# Tuning a minibinder against ribosomal protein bS20

The starting design was an 82-residue helical minibinder that sat against bS20, a protein of the bacterial small ribosomal subunit.

Target: MANHYSALKRARQTETRTARNRANTSRMRTQLRALRTAIAGGDAAQVKTEFSGTVSLLDKAVQKGVLHKNTASRYKARLSARVKAKTSK

Starting design: MSKAELRELLQELDDLMERLQATNGDSEAIDEVEMEMIDYNKEIQEAIDSVDDEDEEALDLLEQAIVKAVKIMMTAANLRNQ

Backbone model:
């Protein structure tokens, strides 16, 4: 017989961890949205700050095996060009 | 990859994170999640090369997928080390 108390405890713990991870994912998503908002608003100092945060995310993605190094480099170059296009006159 | 495909990918990554948390540190169950992530990570990389730089909605969805994948890989490593 399965232990019903253990199953209920695991379900509650899973829900709590899911909520914590969703909050952490929301923070990272907020950082990426901030870059897009800064690009749209044209604030060059804010765009450069938010771009640095996005570069750090891409570097972390390479470290964790999500992206190949060359793929991240191509995407950084595309973002940099877009940032430059939005922040120059 | 289309925006509909990217939204489907985001849902699949959310479901996979919930499964990862439910592993309760079981090394074999964590291994299964990491094996599934190999395919999702490949899809993300292909999407990076195909998404139109002017399609802001697609870029937003793609960046969300990258964030979720990183969190899955970090969470798997953290759970294994507990």
């Amino acid at each position: 017989m399965a232990n019903h108390y253990s199953a209920l405890k695991r379900a509650r713990q899973t829900e709590t961890r899911t909520a914590r991870n969703r909050a952490n994912t929301s923070r990272m998503r907020t950082q990426l949205r901030a870059l897009r908002t800064a690009i749209a608003g044209g604030d060059a100092a804010q765009v450069k700050t938010e771009f640095s945060g996005t570069v750090s995310l891409l570097d972390k993605a390479v470290q964790k095996g999500v992206l190949h190094k060359n793929t991240a480099s191509r995407y950084k170059a595309r973002l940099s060009a877009r940032v430059k296009a939005k922040t120059s006159k | 990859m289309s925006k509909a495909e990217l939204r489907e990918l985001l849902q699949e990554l959310d479901d996979l994170m919930e499964r990862l948390q439910a592993t309760n540190g079981d090394s074999e169950a964590i291994d299964e999640v990491e094996m599934e992530m190999i395919d999702y990570n490949k899809e993300i990389q292909e999407a990076i090369d195909s998404v139109d730089d002017e399609d802001e909605e697609a870029l937003d969805l793609l960046e969300q997928a990258i964030v979720k994948a990183v969190k899955i890989m970090m969470t798997a490593a953290n759970l294994r080390n507990q």

The binder's second helix lay along the target's Val66 to Arg78, while its third reached the target's Met28, Arg29, Leu32 and Arg36. Every structure and binding verdict here came from computation, not experiment. Each design was compared with the incumbent, the best so far.

## 1. p.Gln21Thr and p.Glu63Gln

The binder's Gln21 grazed the target's Thr18, while Glu63 packed against the target's Leu32 and formed a salt bridge with its Arg36. The pair was predicted to weaken binding sharply. No reliable pose emerged, possibly because glutamine lacks the charge for that bridge.

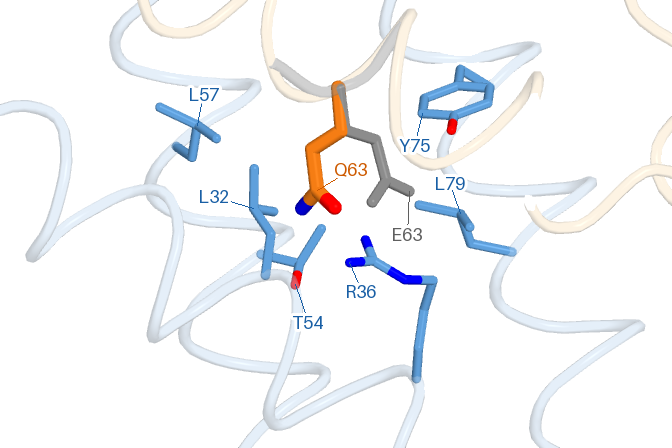
Binder p.Glu63Gln on the incumbent's pose near target Leu32 and Arg36, with the old side chain gray, the new one orange and target residues blue. Each close-up shows one of several predicted models, with close polar atoms joined by dashes; some don't hold up in repeat predictions, and the text doesn't count them.

## 2. p.Met17His, p.Asn41Trp and p.Glu63Asn

The binder's Met17 had no stable partner, Asn41 rested on the target's Val66, and Glu63 paired with its Arg36. This design was computed to be highly unfavorable. It could not be placed confidently, and either the lost charge or the bulky tryptophan could have contributed.

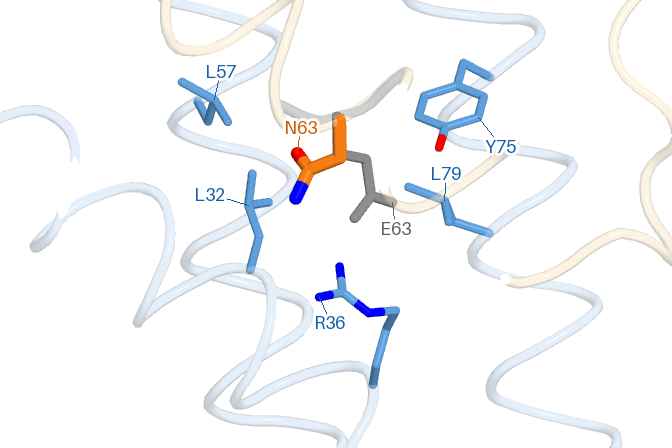
Binder p.Glu63Asn on the incumbent's pose, near target Leu32 and Arg36.

## 3. p.Glu18Arg and p.Glu63Lys

Of these binder glutamates, only Glu63 held the target steadily. Reversing both charges was predicted to weaken binding greatly. The pose was uncertain, but a lysine would plausibly repel the target's Arg36.

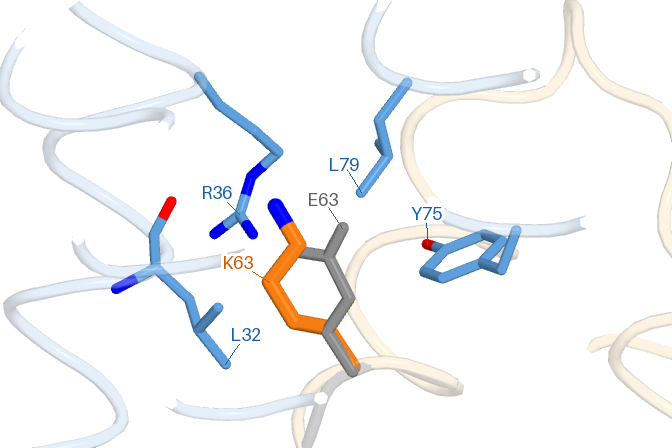
Binder p.Glu63Lys on the incumbent's pose, near target Leu32 and Arg36.

## 4. p.Asn41Phe, p.Glu63Gln and p.Gln64Lys

These binder residues met the target's Val66, Arg36 and Arg29, respectively. The combination was computed to be very unfavorable, with no dependable pose. Removing an acid and adding a base probably suited this arginine-rich surface poorly.

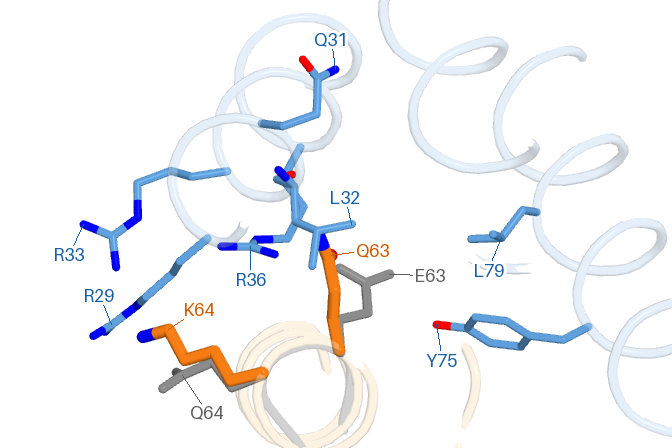
Binder p.Glu63Gln and p.Gln64Lys on the incumbent's pose, near target Arg29 and Arg36.

## 5. p.Glu18Ile, p.Asn41Phe and p.Leu62Pro

The binder's Glu18 lacked a steady contact, Asn41 touched the target's Val66, and Leu62 brushed its Tyr75. Predicted binding weakened drastically, and no convincing pose was found. Proline may have disrupted the binder's third helix, though phenylalanine at 41 also remained a suspect.

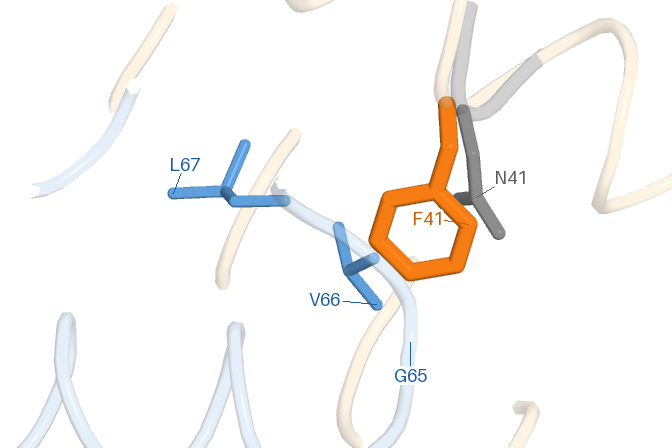
Binder p.Asn41Phe on the incumbent's pose, near target Gly65, Val66 and Leu67.

## 6. p.Val67Tyr and p.Lys71Asn

The binder's Val67 packed against the target's Met28 and Leu57, and Lys71 skimmed its Thr25. Together the mutations were predicted to strengthen binding greatly, giving a new incumbent.

The pose shifted, and binder Met74 left the target's Lys64. Tyr67 lay against the target's Thr25, Met28 and Arg29, while Asn71 hydrogen-bonded to that threonine. A short, neutral side chain may have fitted this basic helix better than lysine, but neither mutation was tested alone.

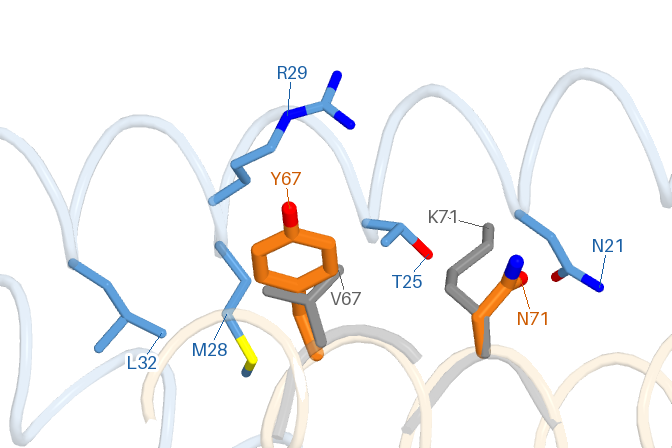
Binder p.Val67Tyr and p.Lys71Asn near target Thr25, Met28 and Arg29, with the old binder laid onto the new pose.

## 7. p.Ser27Lys and p.Asn78Asp

The binder's Ser27 had no regular partner, whereas Asn78 packed on the target's Arg17 and hydrogen-bonded to its Asn21. The design was computed to be favorable, and both mutations were carried forward. Asp78 kept those contacts and added a salt bridge to the target's Arg20. That was the likelier source of the gain, since Lys27 stayed unengaged.

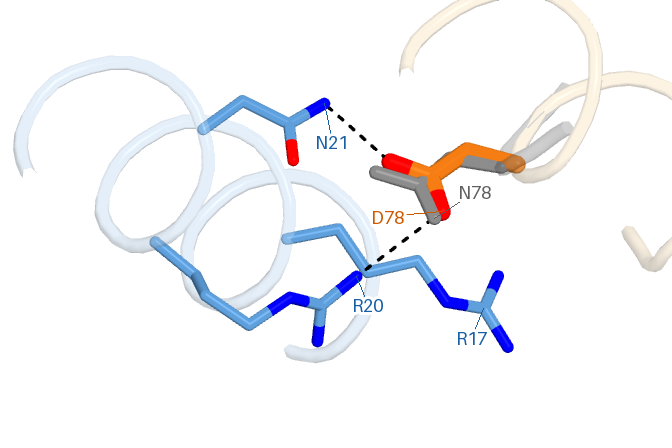
Binder p.Asn78Asp beside target Arg17, Arg20 and Asn21.

## 8. p.Gln45Asp and p.Tyr67Arg

The binder's Gln45 packed on the target's Asn70 and hydrogen-bonded to its Thr71 and Arg74. Tyr67 covered the target's Thr25, Met28 and Arg29. A large weakening of binding was predicted.

The shorter Asp45 lost the Asn70 contact and the Arg74 hydrogen bond, and binder Asn41 let go of the target's His68 and Thr71. Arg67 gave up Met28 and sat near Arg29, probably adding repulsion.

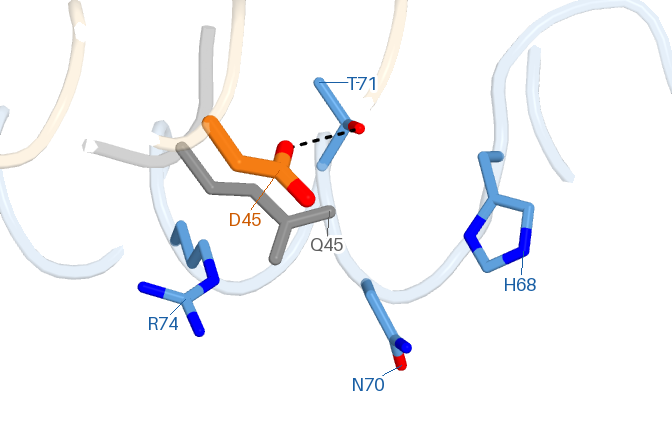
Binder p.Gln45Asp beside target Asn70, Thr71 and Arg74.

## 9. p.Glu43Lys, p.Tyr67Val and p.Thr75Lys

The binder's Glu43 made no lasting contact, Tyr67 lay on the target's Thr25, Met28 and Arg29, and Thr75 grazed its Asn21. The trio was predicted to strengthen binding and became the incumbent.

Val67 retained all of the tyrosine's partners, suggesting that the ring was dispensable. Neither lysine engaged the target firmly. Binder Asp60 gained a salt bridge to the target's Arg29, but some packing elsewhere disappeared, so the contacts left the gain partly unexplained.

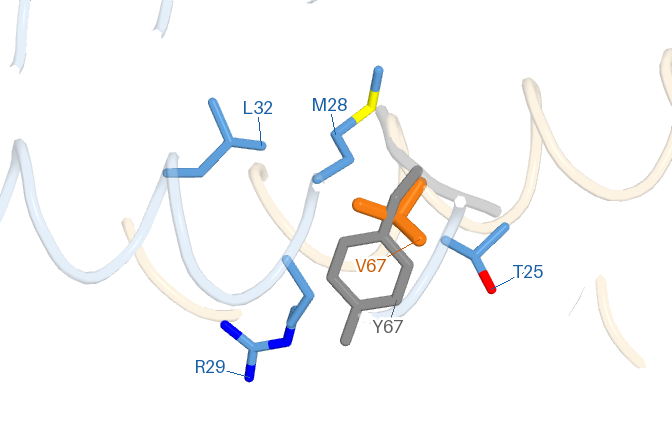
Binder p.Tyr67Val beside target Thr25, Met28 and Arg29.

## 10. p.Gln45Glu and p.Ile48Trp

The binder's Gln45 met the target's Asn70, Thr71 and Arg74, and Ile48 nestled against its Arg74, Tyr75 and Arg78. The changes were computed to be strongly unfavorable.

Glu45 lost Asn70 without gaining a salt bridge, and Trp48 lost Arg74. Binder Asn41 again released its partners, as it had with aspartate at 45. An acid may fit poorly there, although tryptophan's bulk could also have displaced the helix.

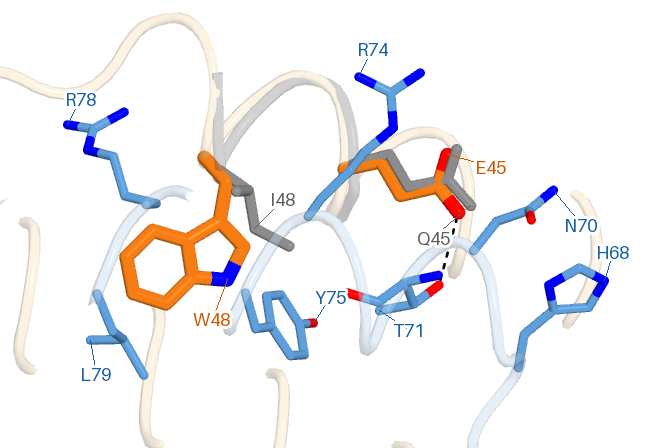
Binder p.Gln45Glu and p.Ile48Trp near target Thr71, Arg74, Tyr75 and Arg78.

## 11. p.Asp60Trp and p.Met74Lys

The binder's Asp60 bridged the target's Arg29 and Arg36, while Met74 packed on its Asn21, Asn24 and Val66. Binding was predicted to become far weaker. In a different pose, Trp60 touched the target's Leu32 and Lys74 its Lys64. That packing apparently could not replace the salt bridges and the methionine's contacts.

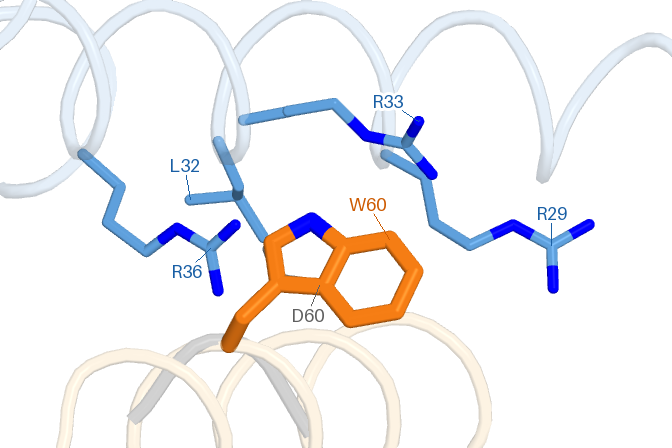
Binder p.Asp60Trp near target Arg29, Leu32 and Arg36, with the old binder laid onto the new pose.

## 12. p.Asp60Arg and p.Val67Gln

The binder's Asp60 paired with the target's Arg29 and Arg36, and Val67 sat on its Thr25, Met28 and Arg29. This pair was computed to be markedly unfavorable and yielded no trustworthy pose. Arginine presumably turned attraction into repulsion, while polar glutamine may have suited Met28 poorly.

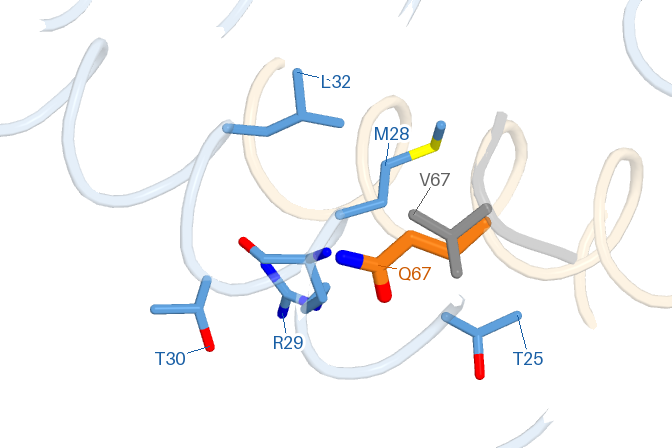
Binder p.Val67Gln on the incumbent's pose, near target Thr25, Met28 and Arg29.

## 13. p.Asp60Glu and p.Asn71Lys

The binder's Asp60 held the target's Arg29 and Arg36, and Asn71 rested on its Thr25. The mutations were predicted to weaken binding severely.

The pose moved, leaving Glu60 without a stable partner and Lys71 just brushing the target's Tyr75. Side-chain length may matter at 60, or restoring lysine at 71 may have undone the earlier fit.

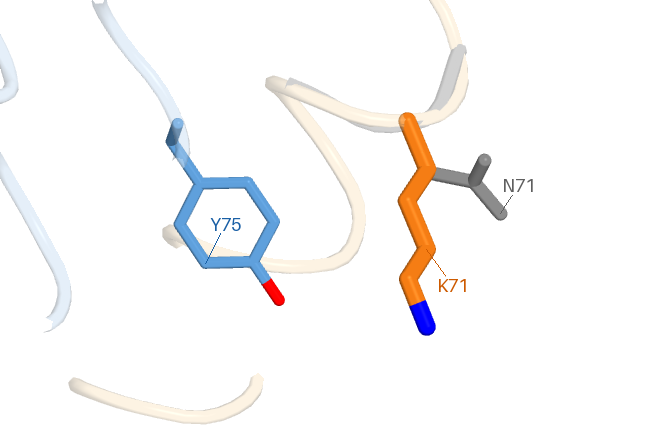
Binder p.Asn71Lys near target Tyr75, with the old binder laid onto the new pose.

## 14. p.Leu59Gly and p.Gln82His

The binder's Leu59 packed against the target's Arg36, and Gln82 lightly touched its Arg17. The result was computed to be unfavorable. His82 remained peripheral, while Gly59 lost the Arg36 contact and may also have loosened the helix.

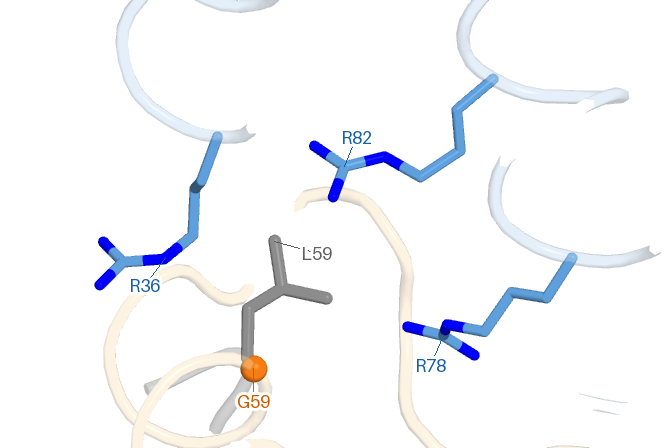
Binder p.Leu59Gly near target Arg36, Arg78 and Arg82.

## 15. p.Ser50Glu and p.Leu59Gln

The binder's Ser50 skimmed the target's Arg78, and Leu59 leaned on its Arg36. Predicted binding was essentially unchanged, so the incumbent stayed. Glu50 remained marginal, while Gln59 preserved the packing and hydrogen-bonded to the target's Arg82. Position 59 seemed to need reach more than hydrophobicity.

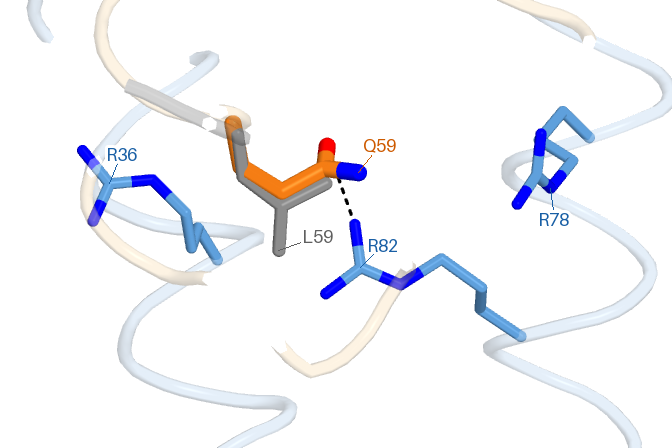
Binder p.Leu59Gln near target Arg36, Arg78 and Arg82.

## 16. p.Ala47Val and p.Ile48Val

The binder's Ala47 grazed the target's Arg78, while Ile48 packed on its Arg74, Tyr75 and Arg78. The design was computed to be roughly neutral and was not kept. Val47 made no steady contact, but Val48 retained all of isoleucine's partners, suggesting that a smaller branched side chain sufficed.

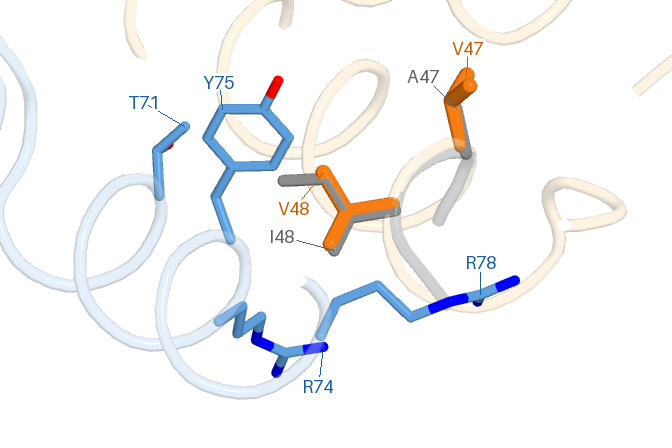
Binder p.Ala47Val and p.Ile48Val near target Arg74, Tyr75 and Arg78.

## 17. p.Asp53Asn, p.Leu59Ala and p.Glu63Gln

The binder's Asp53 bridged the target's Arg78 and Arg82, Leu59 touched its Arg36, and Glu63 bridged its Arg29 and Arg36. These mutations were predicted to weaken binding substantially. The binder adopted another pose, with all three positions near the target's Lys64 to Leu67, probably because two acidic anchors had gone.

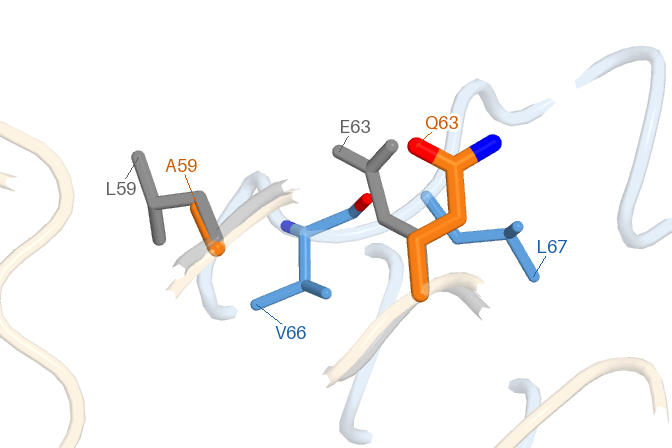
Binder p.Glu63Gln and p.Leu59Ala near target Val66 and Leu67, with the old binder laid onto the new pose.

## The best design

Design 9 finished on top, carrying p.Ser27Lys, p.Glu43Lys, p.Lys71Asn, p.Thr75Lys and p.Asn78Asp. Its interface was modelled confidently, and its predicted binding was far stronger than the starting design's.

Final design: MSKAELRELLQELDDLMERLQATNGDKEAIDEVEMEMIDYNKKIQEAIDSVDDEDEEALDLLEQAIVKAVNIMMKAADLRNQ

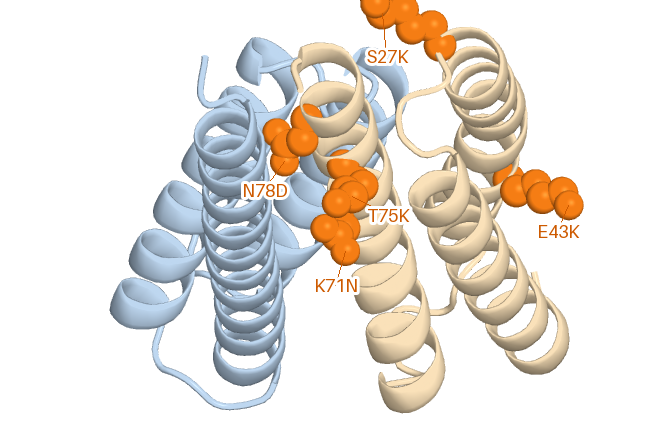
The final complex, with the target pale blue, the binder pale orange and side chains that differ from the start as orange spheres.

## What bS20 wants from a binder

The predictions favored acids facing the target's arginines: binder Glu56, Asp60 and Glu63 at the Arg29 and Arg36 patch, Asp49 at Arg74, and Asp53 at Arg78 and Arg82. Binder Asp78 also belonged near the target's Arg17 and Asn21, although its Arg20 salt bridge was absent from the final model.

Among those anchors, the models favored neutral binder residues: Asn41 and Gln45 for hydrogen bonds to the target's Thr71, and Asn71 against its Thr25. For packing, they supported isoleucine or valine at binder position 48, leucine or glutamine at 59, valine or tyrosine at 67, and methionine at 74.

They argued against replacing the binder's Asp60 or Glu63, or placing acids at 45, tryptophan at 48, bases at 67 or 71, or proline or glycine within the third helix. Added lysines were tolerated at the fringe. Because mutations always came in groups, each single-position preference remains an inference.